# Refining a minibinder against the UPF0435 protein GTNG_0390

The target is UPF0435 protein GTNG_0390 from Geobacillus thermodenitrificans.

Target sequence: MDLSKRSAENVEYMIEQLKQKLKVMNFDALKPSHFSEEWYDELKDIYEMVMKRETFSPSEMQAIVEELGNLRKK

Starting binder sequence: PSLEEELGEAIEGKSAGEIARVLLSFAEEYGPATMVSLIAQYAKDNPLNDDTELAMSILSNYFEDELERERAAQ

Predicted starting complex, target first:
Amino acid sequence: MDLSKRSAENVEYMIEQLKQKLKVMNFDALKPSHFSEEWYDELKDIYEMVMKRETFSPSEMQAIVEELGNLRKK
Amino acid sequence: PSLEEELGEAIEGKSAGEIARVLLSFAEEYGPATMVSLIAQYAKDNPLNDDTELAMSILSNYFEDELERERAAQ
């Protein structure tokens, strides 16, 4: 997937990969429709950070929730 | 007051990131098994706003993963 291209398809891909990585079950909490292409680069930054890691510290988990919450409200 | 009541008071009016911080603080004191149960009980007993739902969804899975790793190490 070429994530350098801003698109709704790439937003959907990133959200789906985040859901699998974070094991978010049954979730309306992470829907592609909650995330705008307007903030694409910010979402991509979170995506890349999360996908690099195999485990997360508590502070990393707090930051992930904070950043996703901030992007969803935009 | 019960743990459920303490949690509800601590997260009232908070952003998703702040709720995540509260949940992680409780986890330091009570451990991941208690947090999985506490989050399930809270969600059963209380309506969740969007910020609470995001934070609890992600961190519940994080705590479940910690439990699974602990069990697998036995």
């Amino acid at each position: 997937m070429d994530l350098s291209k801003r698109s709704a398809e790439n937003v959907e891909y990133m959200i789906e990969q985040l859901k699998q990585k974070l094991k978010v079950m049954n979730f309306d909490a992470l829907k592609p429709s909650h995330f705008s292409e307007e903030w694409y680069d910010e979402l991509k930054d979170i995506y890349e950070m999360v996908m690099k890691r195999e485990t997360f510290s508590p502070s990393e988990m707090q930051a992930i929730v904070e950043e996703l919450g901030n992007l969803r409200k935009k | 007051p019960s743990l459920e009541e303490e949690l509800g008071e601590a997260i009232e009016g908070k952003s998703a990131g702040e709720i995540a911080r509260v949940l992680l603080s409780f986890a330091e004191e009570y451990g991941p098994a208690t947090m999985v149960s506490l989050i399930a009980q809270y969600a059963k007993d209380n309506p969740l706003n969007d910020d609470t739902e995001l934070a609890m969804s992600i961190l519940s899975n994080y705590f479940e993963d910690e439990l699974e790793r602990e069990r697998a190490a036995q």

All structures and binding effects here are computed, not measured, and may be mistaken.

Trial 1. The binder takes Ala16 to Phe and Asn61 to Leu. Predicted outcome: a large loss of affinity. No reliable complex emerges, so the cause is uncertain. Ala16 grazes target Val65 and Gly69, where a ring may not fit, and leucine cannot make Asn61's hydrogen bond to the target's Lys23 backbone. The starting design remains the running best.

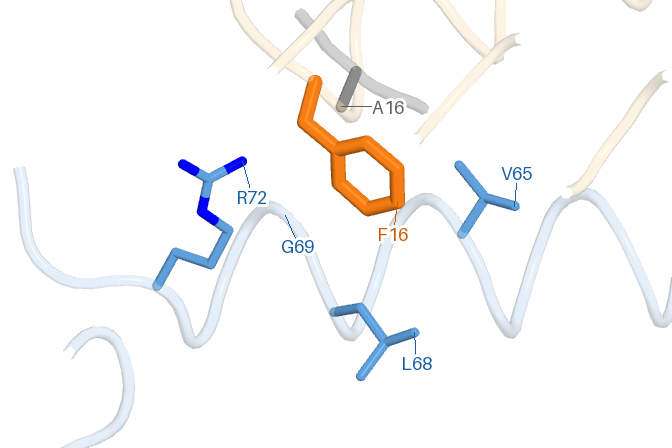
Ala16 to Phe near target Val65 and Gly69, with the old side chain gray, the new one orange and target residues blue. In every panel, a dashed line is a polar contact in that particular model; the text follows the consensus of the predictions, so the two can differ.

Trial 2. Against the running best, the variant with Ser15 to Gly, Ala55 to Val and Ser57 to Asp ties on predicted affinity. Position 15 makes no lasting contact, Val55 rests against target Val65, and Asp57 hydrogen-bonds to the target backbone from Met25 to Ala29. The cost of burying a charge may cancel those bonds. The changes are dropped.

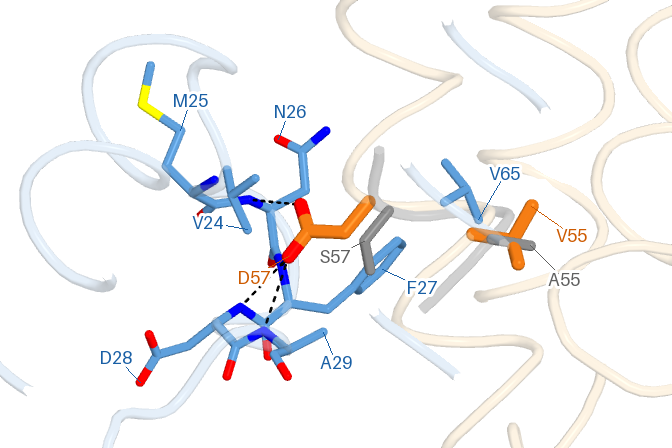
Ser57 to Asp and Ala55 to Val, with target Val24 through Ala29 and Val65.

Trial 3. Against the target, the form with Arg21 to His, Leu54 to His and Leu59 to Trp is predicted to perform worse than the running best, and is discarded. His21 and Trp59 both engage target Gln62. His54 hydrogen-bonds to the target backbone but gives up leucine's contacts with target Ala29 and Leu30, so a polar ring may suit this hydrophobic patch poorly.

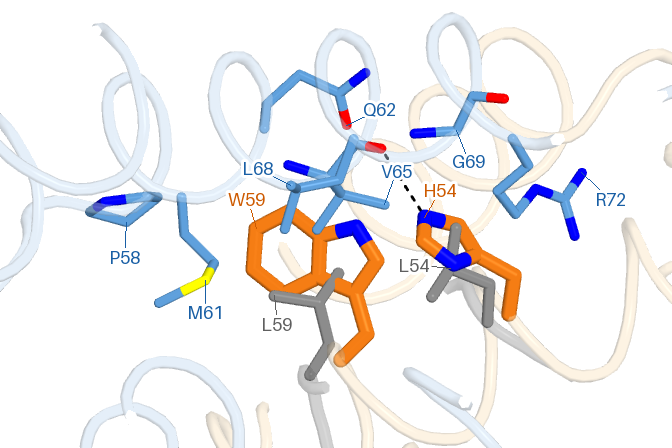
Leu54 to His and Leu59 to Trp, with target Met61, Gln62 and Leu68.

Trial 4. The changes are Ala16 to Ile, Asn61 to Ile and Asp65 to Glu. Predicted outcome: essentially unchanged affinity. Ile16 meets target Val65 and Gly69, Ile61 trades a hydrogen bond for contact with target Val24, and Glu65 preserves the salt bridge to target Lys23. New packing may simply balance lost hydrogen bonds. Nothing is kept.

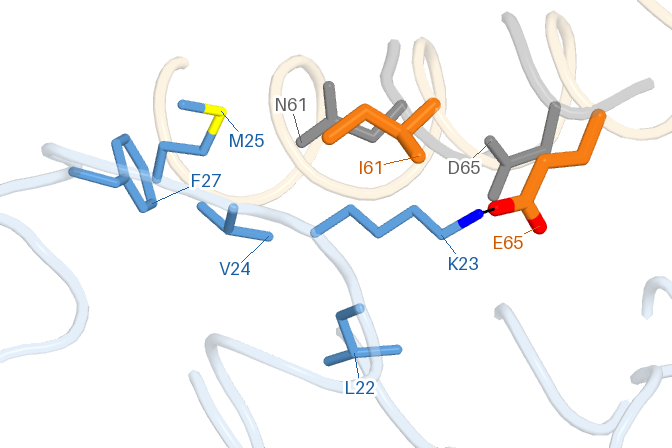
Asn61 to Ile and Asp65 to Glu, with target Lys23 and Val24.

Trial 5. The variant with Glu9 to Arg, Glu53 to Ala and Leu59 to Ile wins slightly on predicted affinity and becomes the running best. Arg9 has no stable partner, Ala53 settles against target Ala29, and Ile59 retains contact with target Met61. Binder Ala43 and Leu48 now meet target Phe27, and covering that ring may help, though no single change can be credited.

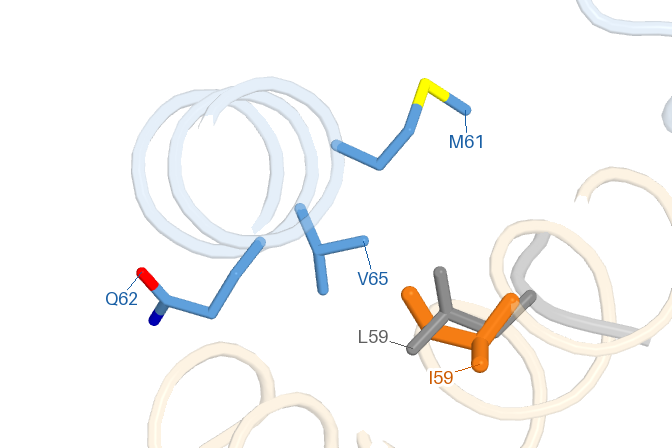
Leu59 to Ile, with target Met61, Gln62 and Val65.

Trial 6. The form with Asn61 to Gln and Tyr62 to Leu is expected to perform on a par with the running best, which stands. Hydrogen bonds to the backbones of target Lys23 and Phe56 vanish, while packing against target Lys23, Pro58 and Met61 survives. Those bonds appear dispensable.

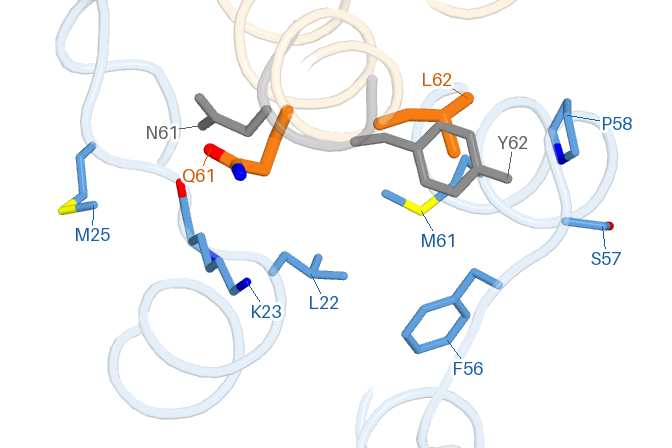
Tyr62 to Leu and Asn61 to Gln, with target Lys23, Phe56 and Pro58.

Trial 7. The binder takes Gly17 to Tyr, Ala20 to Tyr and Asp65 to Trp. Predicted outcome: a large loss of affinity. The variant finds no dependable binding position and is dropped. Gly17's backbone hydrogen-bonds to target Gln62, and Ala20 lies against target Gln62 and Val65. So close an approach probably leaves no room for tyrosines, although Trp65 may also hurt.

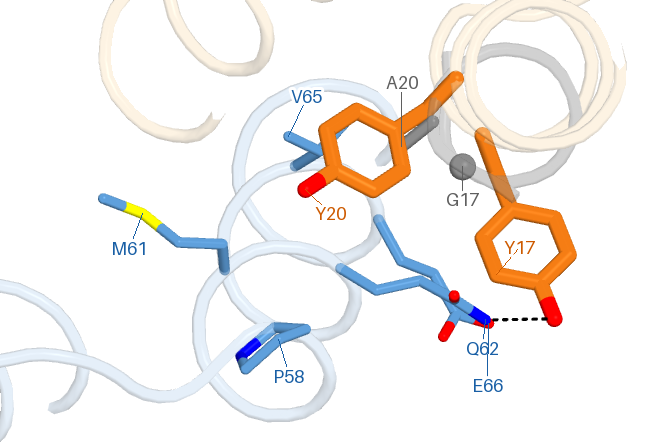
Gly17 to Tyr and Ala20 to Tyr, with target Gln62 and Val65.

Trial 8. Against the running best, the variant with Tyr62 to Trp and Asp65 to Tyr ties on computed affinity and is set aside. Trp62 keeps the hydrogen bond to the target's Phe56 backbone. Tyr65 leans on target Thr55, and the salt bridge to target Lys23 is lost, suggesting that it contributes little.

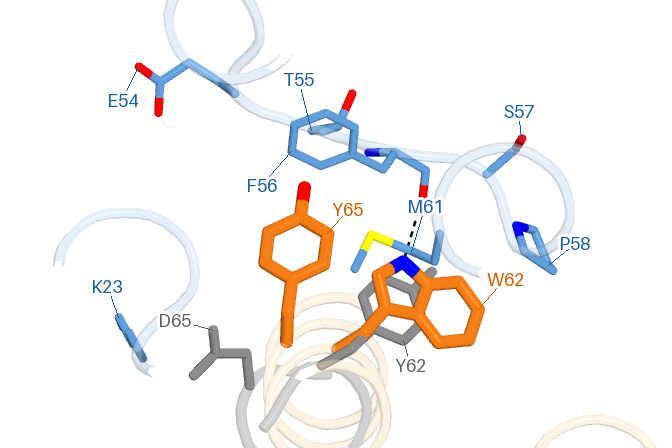
Tyr62 to Trp and Asp65 to Tyr, with target Lys23, Thr55 and Phe56.

Trial 9. The form with Ser57 to Gly and Tyr62 to Trp is predicted to perform slightly better than the running best, and replaces it. Gly57 gives up serine's hydrogen bonds to target Asn26, Trp62 holds most of tyrosine's contacts, and binder Leu54 regains target Leu30. These contacts do not clearly explain the gain.

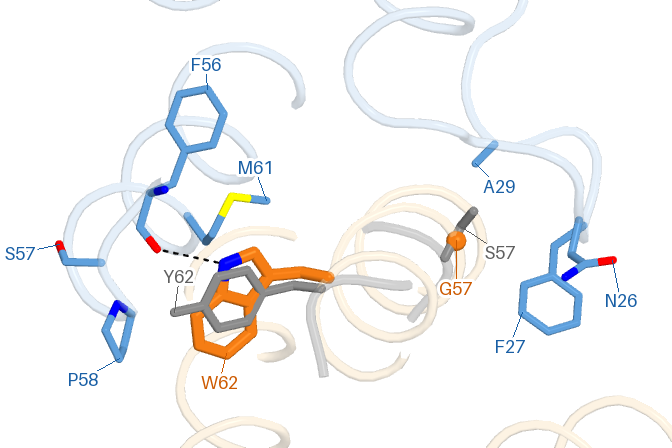
Tyr62 to Trp and Ser57 to Gly, with target Asn26, Phe56 and Pro58.

Trial 10. The changes are Ile58 to Val and Asp65 to Val. Predicted outcome: about the same affinity. Val58 still reaches target Val65 and adds target Val24, so a smaller branched side chain seems adequate. The salt bridge to target Lys23 again disappears without evident cost. Neither change is kept.

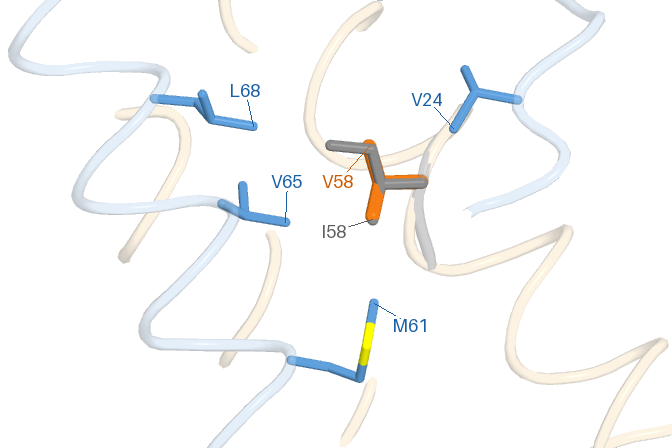
Ile58 to Val, with target Val24 and Val65.

Trial 11. Against the running best, the variant with Val22 to Ile, Leu38 to Val and Gly57 to Ser ties on modelled affinity and is dropped. Binder positions 22 and 38 make no persistent target contact. Ser57 recovers a hydrogen bond to the target's Asn26 backbone, yet serine and glycine seem nearly interchangeable in this setting.

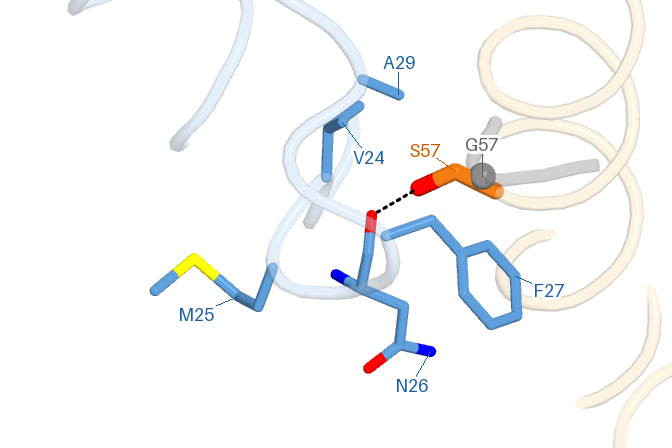
Gly57 to Ser, with target Asn26 and Phe27.

Trial 12. The form with Met56 to Phe and Trp62 to Phe is expected to match the running best, which stays. Binder Phe56 touches target Phe27 as methionine does. Phe62 covers target Pro58 and Met61 without a hydrogen bond, again suggesting that position 62 mainly supplies hydrophobic surface.

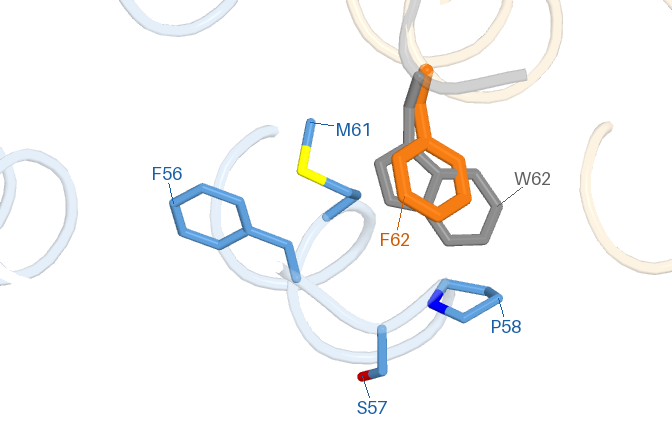
Trp62 to Phe, with target Phe56, Pro58 and Met61.

Trial 13. The binder takes Ala16 to Tyr, Asp50 to His and Asp65 to Trp. Predicted outcome: a large loss of affinity. Tyr16 presses against target Val65 and Gly69, His50's backbone bonds to target Arg72, and position 65 leaves target Lys23 for target Phe56. An aromatic residue at 16 and tryptophan at 65 each echo an earlier steep loss, so either could be responsible. All are discarded.

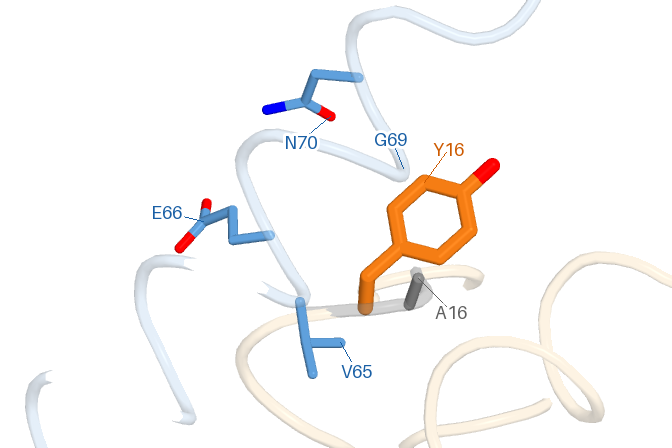
Ala16 to Tyr, with target Val65 and Gly69.

Trial 14. Against the running best, the variant with Asn61 to Gly, Trp62 to Tyr and Asp65 to Gln wins on predicted affinity and is carried forward. Positions 61 and 62 lose their hydrogen bonds, while Gln65 exchanges the salt bridge for a bond to the target's Leu22 backbone. Binder Gly57 now pairs backbone to backbone with target Met25, which binder Ser60 also touches. Removing the side chain at 61 may let this target loop lie closer.

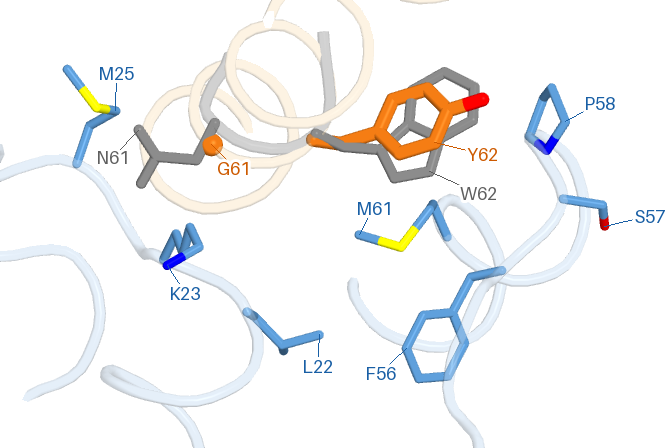
Trp62 to Tyr and Asn61 to Gly, with target Lys23, Met25 and Met61.

Trial 15. The form with Asp51 to Trp and Ala53 to Met is predicted to perform slightly better than the running best, and succeeds it. Trp51 replaces a salt bridge to target Arg72 with packing against that residue and target Gly69. Met53 keeps alanine's contact with target Phe27. Both larger side chains plausibly bury more surface.

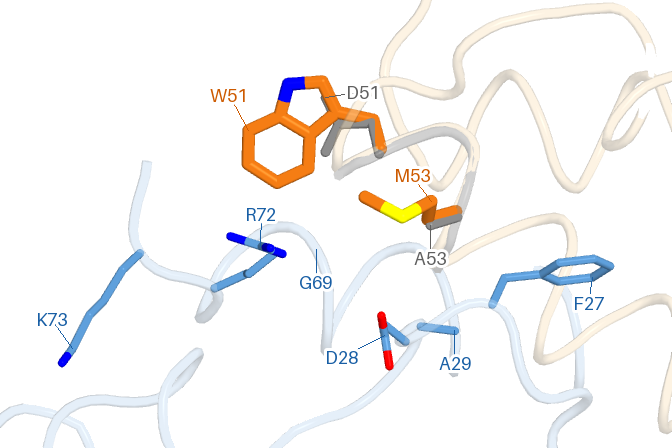
Asp51 to Trp and Ala53 to Met, with target Phe27, Gly69 and Arg72.

Trial 16. The changes are Arg21 to Lys, Met53 to Ala and Gly61 to Asn. Predicted outcome: a loss of affinity. Lys21 meets target Gln62, but Ala53 only skims target Phe27. Asn61 bonds to the target's Leu22 and Lys23 backbones, perhaps propping the loop away, since Gly57's bond to target Met25 breaks. Binder Trp51 also loses its packing. The running best stands.

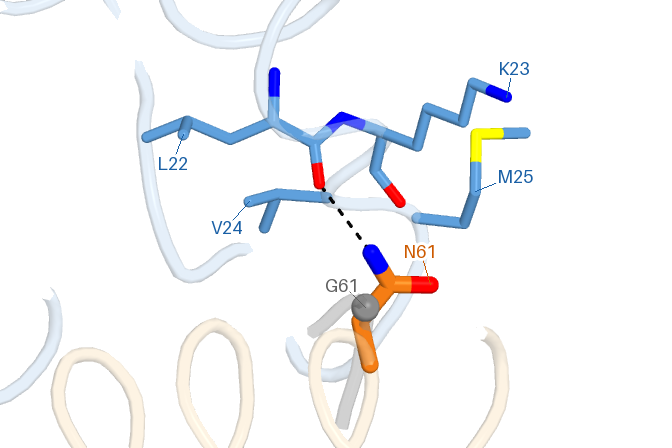
Gly61 to Asn, with target Leu22 through Met25.

Trial 17. Against the running best, the variant with Met53 to Glu and Gly61 to Asn loses heavily on predicted affinity and is dropped. The same binder Gly57 and Trp51 contacts disappear. Glu53 also brings a negative charge against target Phe27 and Asp28, and repulsion from the aspartate may explain why this loss exceeds the previous one.

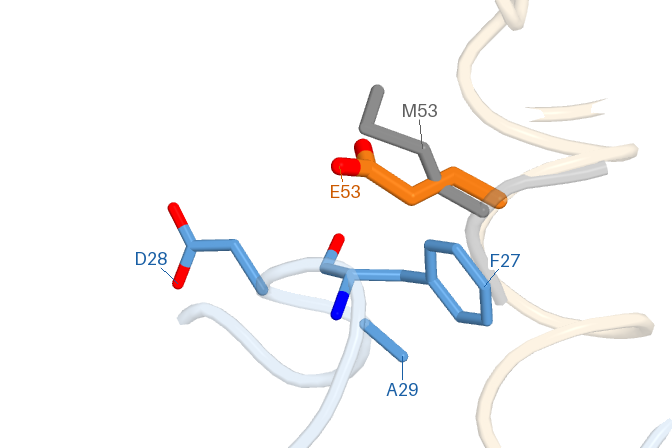
Met53 to Glu, with target Phe27, Asp28 and Ala29.

The best design comes from trial 15 and is predicted to bind far better than the start. It carries Glu9 to Arg, Asp51 to Trp, Glu53 to Met, Ser57 to Gly, Leu59 to Ile, Asn61 to Gly and Asp65 to Gln.

Final sequence: PSLEEELGRAIEGKSAGEIARVLLSFAEEYGPATMVSLIAQYAKDNPLNDWTMLAMGIISGYFEQELERERAAQ

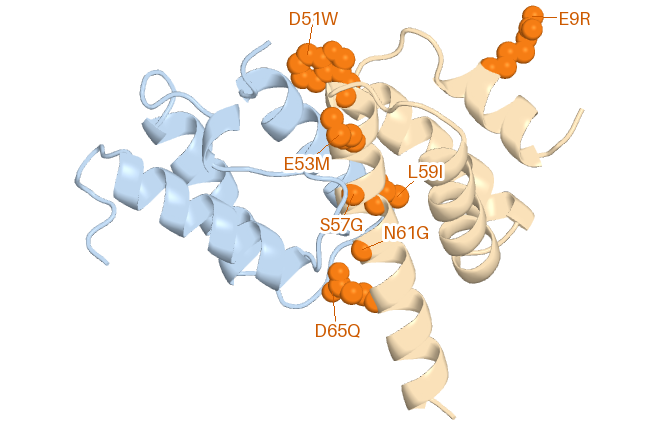
The final complex, with the target pale blue, the binder pale orange and side chains that differ from the start as orange spheres.

The predictions favor a close, largely hydrophobic fit. Against the target helix bearing Met61, Gln62, Val65 and Leu68, they favor small binder residues at 17 and 20, aliphatic ones at 24, 54, 58 and 59, and leucine or an aromatic at 62. Binder Asp50 and Trp51 hold target Arg72, while nonpolar binder residues at 39, 43, 48 and 53 surround target Phe27. Along target Leu22 to Met25, the favored binder combination is Gly57, Gly61 and Gln65, with no need for a salt bridge to target Lys23.

Because the changes come in groups, the warnings are inferences. The predictions argue against aromatics at binder positions 16, 17 and 20, tryptophan at 65, histidine at 54 together with tryptophan at 59, an acid at 53, and asparagine at 61 once the two backbones have paired.